# Shaping a minibinder against Cmr5

Our target was Cmr5, a bacterial protein associated with the type III-B CRISPR RAMP module.

Here is the target sequence: MMPNIKTLQVIEQQWLDRVVELAEQTMRSSKVYGKQCKDNHWSLKKECPECRAKTSDILQRAQLSNLQNLANSSDSVKALELFIRYQMGRKEGKGWRYTGNSDSSFGSKVIEDFNQLGKWSEQIARDSGESNPKSVHLWLIRLYCGFLSRWFVALKGGEEEVEAVEEE

And here is the 88-residue starting binder: DDDFDDFSLEELIDLFRSAAETHFLFAGSKKFIIEFVEELAVQFLRASGGDEDVVRTIKSIIKEFFKVNGIDSDLAEEVWEEVIESIQ

The predicted pose of the binder on its target:
Amino acid sequence: MMPNIKTLQVIEQQWLDRVVELAEQTMRSSKVYGKQCKDNHWSLKKECPECRAKTSDILQRAQLSNLQNLANSSDSVKALELFIRYQMGRKEGKGWRYTGNSDSSFGSKVIEDFNQLGKWSEQIARDSGESNPKSVHLWLIRLYCGFLSRWFVALKGGEEEVEAVEEE
Amino acid sequence: DDDFDDFSLEELIDLFRSAAETHFLFAGSKKFIIEFVEELAVQFLRASGGDEDVVRTIKSIIKEFFKVNGIDSDLAEEVWEEVIESIQ
């Protein structure tokens, strides 16, 4: 389900930065791109700077890829929200439940962002003359999920790249 | 004016490139990249009225995006043939 060309122009010219920033705010505040030790100290390091215990990733990149793939293949915002709530309920869903610096979990914040994109989609549809605001909403969600993945990689940083490149 | 005729041919090309780049880099799979490119290209080529410069330029953009995403040139040509068939 693809918006018309005028809608795409409005998004690109007037809204793209906002969608990028929304994804950035959620990724920065949730800190799911980082690691934590058994005592829940957050860092980007494989060994905790405070207690020297090994750290593990809070969220796996594959979990964002799964959301992105579902967003690209689904015509249902409710199904996407349910996917996130389901992940939060699973044993393996600790990254989705992680709060970082936020009042709410990463998963809850993503769902809130989907709702914000819905409000923007209604205004965009009015501005561009799009007859189906849901096509706009899905388009924004797909962009947003892609930006989440990009921010995850960017904020996780070059620590893993530098380590891989610096081998003898 | 509120229809597709509001866009210059240069604006259509720039918008296609921008939308494709924004969406393709993290689409998650080659299948979705191909399906997305087909839909986007058909829409933009129809809006151009099949203008020769737009057709040539969008084809070039698609070939580059497929190359960057590891989609071989034979498949890229098949996708392009489907796009052209869809607008005729």

The site combined the target's N-terminal stretch, from Met2 to Glu12, with helical surfaces around Gln68 and Asn72 and from Trp139 to Arg150. The binder met it with two helices and nearby loops.

Every structure and binding change you will meet here was computed, not measured. Each design was compared with the parent sequence, meaning the best one so far. Mutated positions always belong to the binder.

## 1. Phe36Ala/Ser48Ala

We began in helix 2, where Phe36 packed against the target's Met2 and Trp139, while Ser48 had no steady contact. This design was predicted to bind more weakly. It had no reliable pose, and although alanine may have left a gap beside Trp139, we could not separate the two mutations.

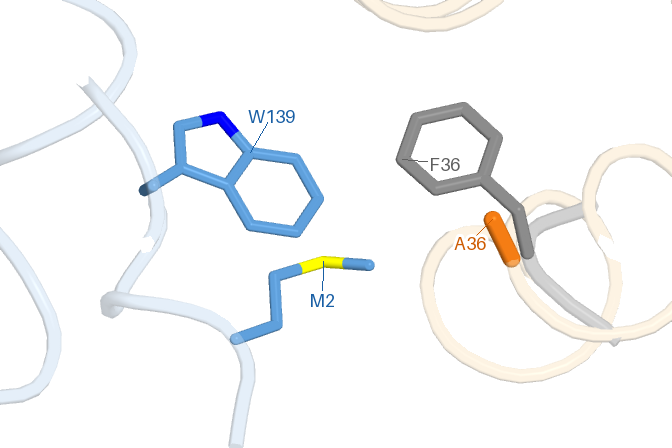
Phe36Ala is shown near Met2 and Trp139, with the old side chain gray, the new one orange and target residues blue. Each close-up shows one of several predicted models, with close polar atoms joined by dashes; some don't hold up in repeat predictions, and the text doesn't count them.

## 2. Phe26Tyr

In helix 1, Phe26 lay against the target's Gly146 and Arg150, its backbone hydrogen-bonded to Gln68. With tyrosine, predicted binding was essentially unchanged, and the parent sequence stayed. The new ring rested on Phe147 and Arg150, and the backbone bond survived. Apparently the hydroxyl was tolerated but added little.

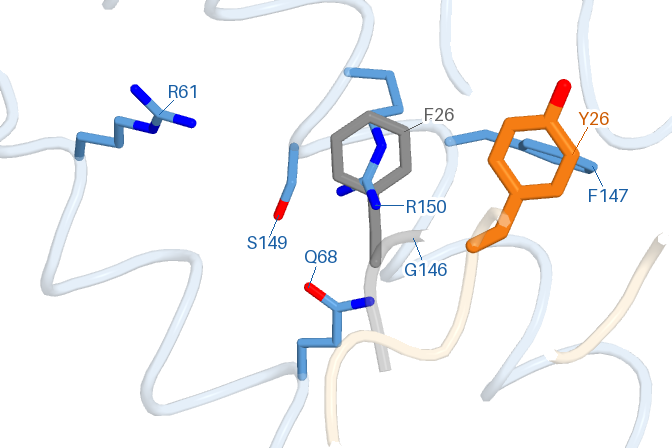
Phe26Tyr is shown with the target's Gln68, Gly146, Phe147 and Arg150.

## 3. Phe7Lys

Phe7, in the binder's opening loop, covered the target's Ile5, Lys6 and Gln9. Lysine here was predicted to impair binding. No convincing pose emerged, plausibly because a broad nonpolar ring had given way to a positive charge near Lys6.

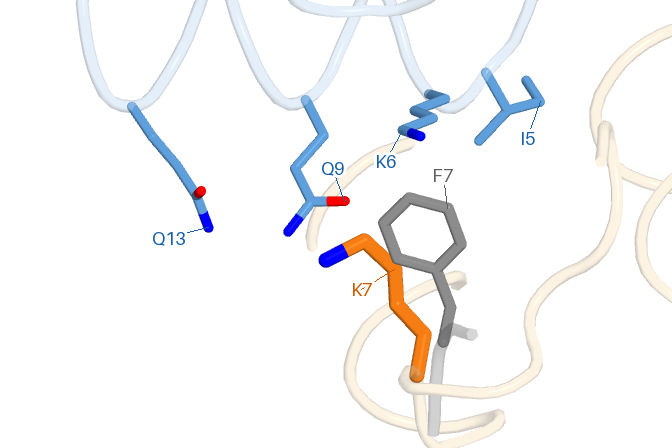
Phe7Lys is shown beside the target's Ile5, Lys6 and Gln9.

## 4. Asp6Gln/Glu39His

Asp6, in the same loop, only grazed the target's Lys6, while Glu39 in helix 2 leaned on Met2. The predicted effect was negative, and the binder's placement became uncertain. Both mutations removed negative charge, which may have mattered near Lys6, but we had no contacts to check that against.

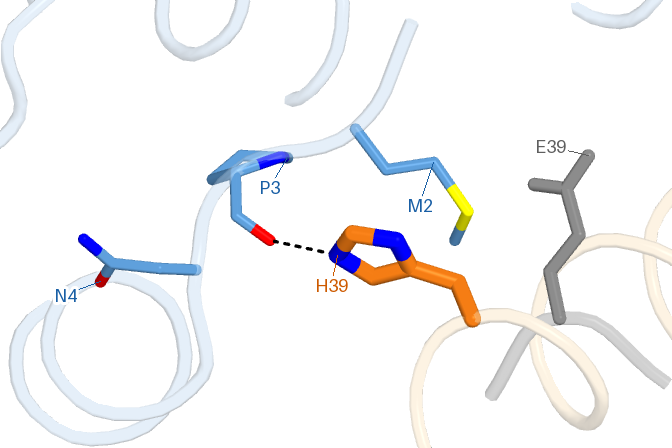
Glu39His is shown by the target's Met2, Pro3 and Asn4.

## 5. Leu15Gln/Phe44Met

Leu15 in helix 1 touched the target's Ile5, Leu8, Gln9 and Glu12, and Phe44 in helix 2 shared Ile5 and Leu8. The pair underperformed in silico, without a trustworthy pose. One side chain had become polar and the other more flexible, so either could have loosened this hydrophobic cluster.

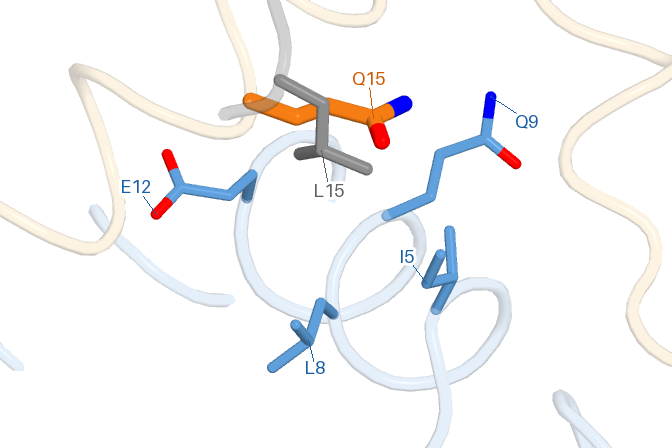
Leu15Gln is shown with the target's Ile5, Leu8, Gln9 and Glu12, the variant laid onto the earlier design's pose.

## 6. Gln43Met

Gln43 in helix 2 hydrogen-bonded to the target backbone at Pro3 and Ile5, and packed on Asn4 and Ile5. With methionine, the modelled interaction got stronger, and this became the parent sequence.

Met43 gave up those bonds and settled against Met2, Asn4 and Ile5, while the binder's Phe4 lost touch with Ile5. Why would that help? Hydrogen bonds must compete with water, so burying nonpolar surface was probably worth more here.

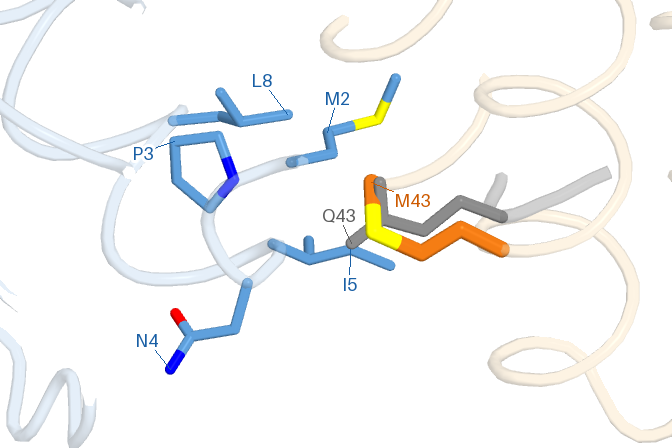
Gln43Met is shown against the target's Met2, Pro3, Asn4 and Ile5.

## 7. Leu12Thr/Ala19Phe

Back in helix 1, Leu12 rested on the target's Ile5, and Ala19 just reached Glu12. This design was predicted to bind far more weakly, and no dependable pose was found. Threonine may have uncovered Ile5, or phenylalanine may have been too large for the space alanine had occupied.

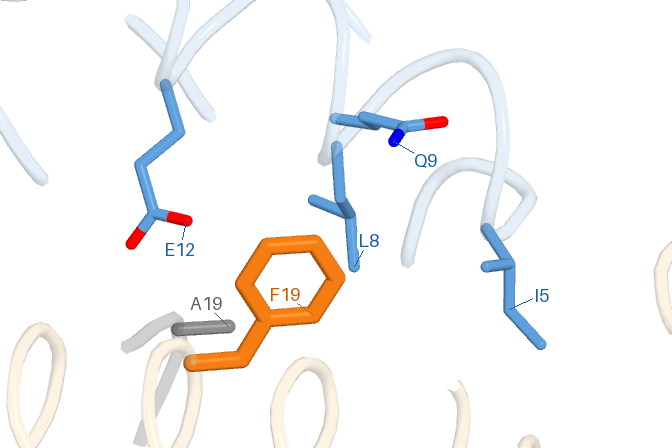
Ala19Phe is shown near the target's Leu8, Gln9 and Glu12.

## 8. Phe32Tyr/Phe36Thr

In helix 2, Phe32 packed on the target's Asn72, and Phe36 by now only brushed Met2 and Arg142. The pair outperformed the parent sequence in silico and replaced it.

Tyr32 stayed on Asn72, while Thr36 and the binder's Leu40 both picked up Trp139. So position 36 did not need a ring. Threonine perhaps filled the space better than the earlier alanine, though neither was tested alone.

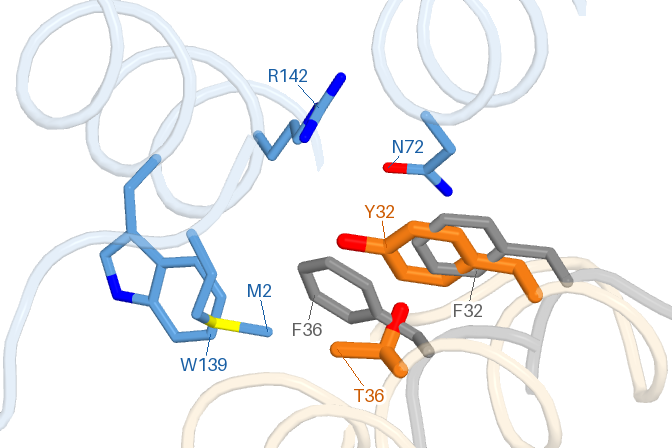
Phe32Tyr/Phe36Thr is shown with the target's Met2, Asn72, Trp139 and Arg142.

## 9. Gly28Asp

Gly28, in the loop between the helices, lightly touched the target's Gln68, Asn69 and Asn72. Aspartate was predicted to impair binding. Yet it formed salt bridges with Arg61 and Arg150 and a hydrogen bond to Ser65. Those contacts did not explain the result; perhaps the loop needed glycine's flexibility, or stripping water from the charges cost too much.

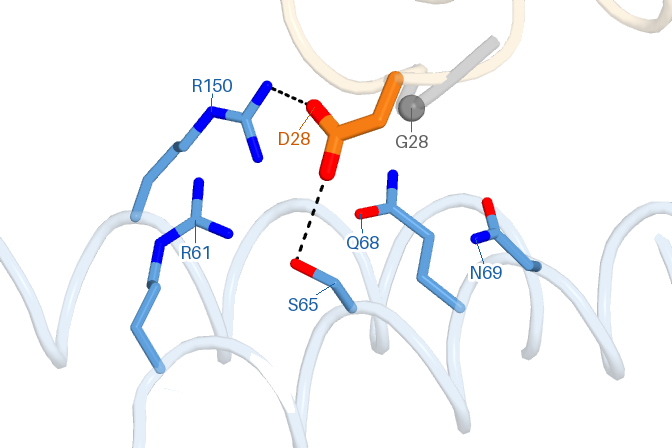
Gly28Asp is shown among the target's Arg61, Ser65 and Arg150.

## 10. Ala27Asn/Ser29Asp

On either side of that glycine, Ala27 skimmed the target's Gln68 and Ser29 had no lasting contact. Here the predicted effect was positive, and both mutations were carried forward. Asn27 hydrogen-bonded to Asn72, while Asp29 sat at the edge of Asn69 and Asn72. Polar side chains likely suited this amide-rich patch, although the credit belonged to the pair.

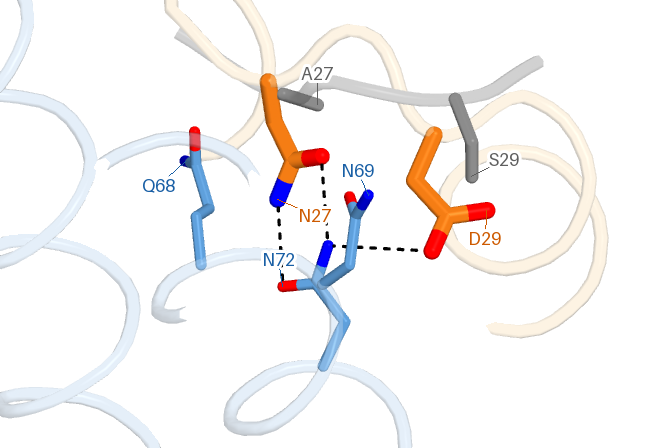
Ala27Asn/Ser29Asp is shown facing the target's Gln68, Asn69 and Asn72.

## 11. Ser18Thr/Met43Arg

Ser18 in helix 1 now made only marginal contact with the target's Glu12, and Met43 lay across Met2, Asn4 and Ile5. The modelled interaction got much weaker.

Thr18 packed on Glu12, but the binder's Thr22 lost its hydrogen bond there. Arg43 touched Met2 and bonded to the backbone of Met2 and Pro3, leaving Asn4 and Ile5 behind. That fitted a preference for nonpolar packing at 43, though Thr18 may have contributed.

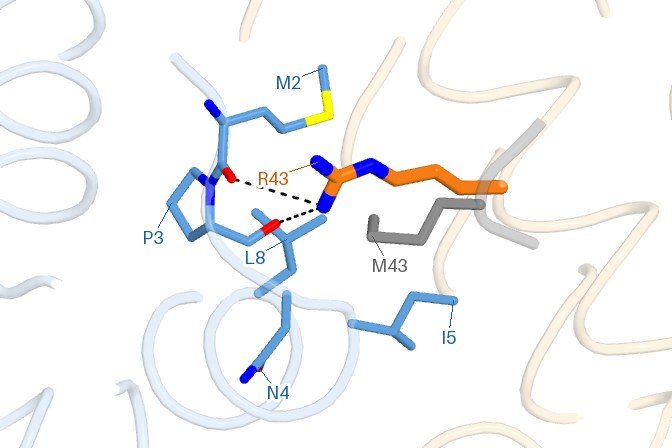
Met43Arg is shown by the target's Met2, Pro3, Asn4 and Ile5.

## 12. Phe7His/Phe26Leu

Phe7 still covered the target's Ile5, Lys6 and Gln9, and Phe26 spanned Gly146, Phe147 and Arg150. This pair underperformed badly in silico.

His7 found no stable partner. Leu26 kept Gly146, Phe147 and the backbone bond to Gln68 but let go of Arg150, which bonded instead to the backbone of the binder's Leu25. Either lost phenyl ring could have been costly.

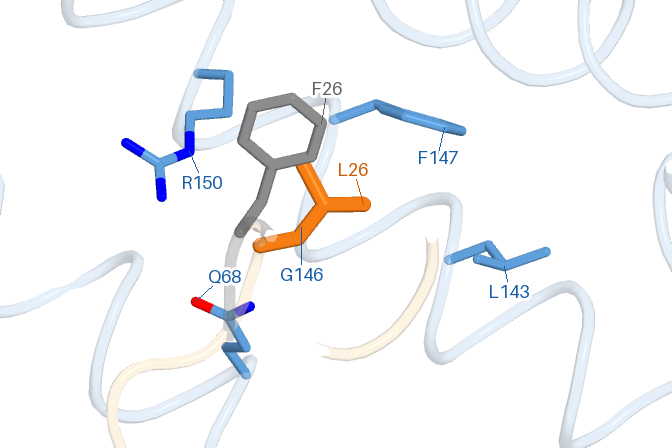
Phe26Leu is shown with the target's Gln68, Gly146, Phe147 and Arg150.

## 13. His23Tyr

His23 in helix 1 nestled against the target's Trp139, Arg142 and Leu143. Tyrosine was predicted to impair binding severely.

It kept Trp139 and Arg142 and hydrogen-bonded to Asn72, but the binder shifted. Its Asn27 lost the bond to Asn72, and its Tyr32 came off Arg142. The longer side chain seemed to win one bond by disturbing its neighbours.

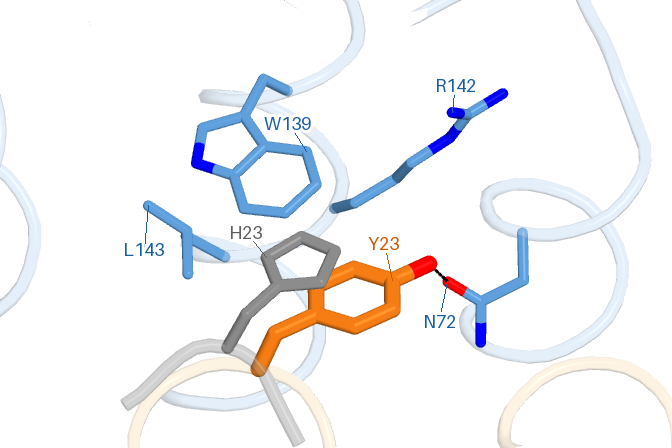
His23Tyr is shown among the target's Asn72, Trp139, Arg142 and Leu143.

## 14. Ser18Arg/Ala19Val

Ser18 and Ala19 both hovered at the target's Glu12, with Ala19 also grazing Trp139. This design was predicted to bind more tightly and became the parent sequence.

Val19 packed against Leu8, Glu12 and Trp139, whereas Arg18 remained peripheral, with no salt bridge. Elsewhere, the binder's Leu25 gained a backbone bond to Arg150, and its His23 left Leu143. Valine plausibly filled a space too small for phenylalanine, but we could not exclude help from arginine's charge.

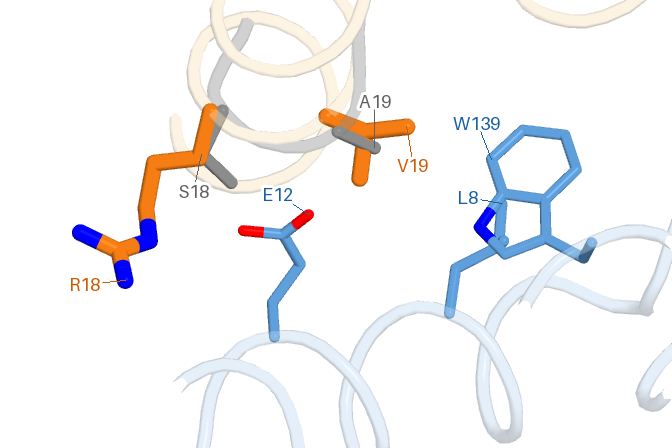
Ser18Arg/Ala19Val is shown with the target's Leu8, Glu12 and Trp139.

## 15. Phe26Thr/Tyr32Trp

Phe26 rested on the target's Phe147 and Arg150, and Tyr32 on Asn72 and Arg142. The predicted effect was negative.

Trp32 kept the same partners. Thr26 touched Gly146 and Phe147 and made a backbone bond to Gln68 but, like leucine, missed Arg150. That suggested a ring was valuable against the arginine, although tryptophan's bulk may also have hurt.

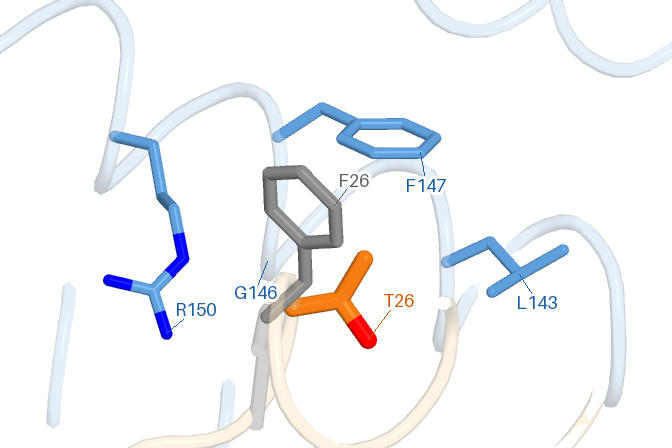
Phe26Thr is shown beside the target's Gly146, Phe147 and Arg150.

## What the target wanted

The best overall was design 14, carrying Ser18Arg/Ala19Val/Ala27Asn/Ser29Asp/Phe32Tyr/Phe36Thr/Gln43Met. It was predicted to bind far more tightly than the start, with a confidently modelled interface.

Here is its sequence: DDDFDDFSLEELIDLFRRVAETHFLFNGDKKYIIETVEELAVMFLRASGGDEDVVRTIKSIIKEFFKVNGIDSDLAEEVWEEVIESIQ

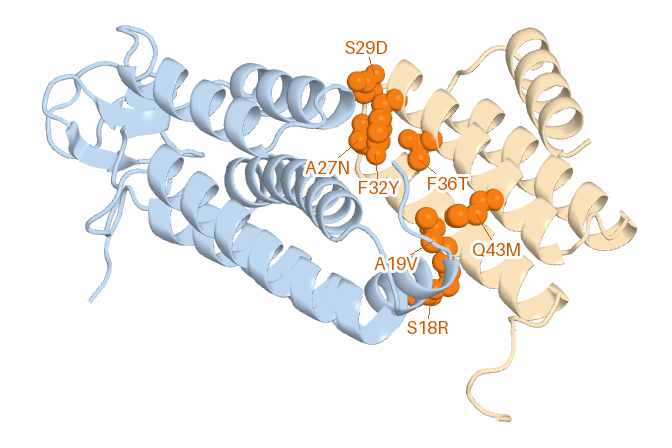
The whole final complex is shown with the target pale blue, the binder pale orange and side chains that differ from the start as orange spheres.

So what should you take away? The predictions favored nonpolar cover for the target's Met2, Ile5 and Leu8, supplied by the binder's Phe7, Leu12, Leu15, Leu40, Met43 and Phe44. Around the target's Trp139, they favored modest side chains: Val19, His23 and Thr36.

They also favored an aromatic ring at binder position 26, against Phe147 and Arg150. Polar partners completed the modelled interface, with the binder's Thr22 bonding to Glu12, its Asn27 and Asp29 bonding to Asn72, and its Tyr32 lying against Asn72 and Arg142.

The predictions argued against lysine at 7, tyrosine at 23 and aspartate at 28. Less directly, because the mutations came in pairs, they discouraged polar replacements in the hydrophobic cluster, a bulky ring at 19 and losing the ring at 26. A new hydrogen bond or salt bridge was not by itself enough to improve predicted binding.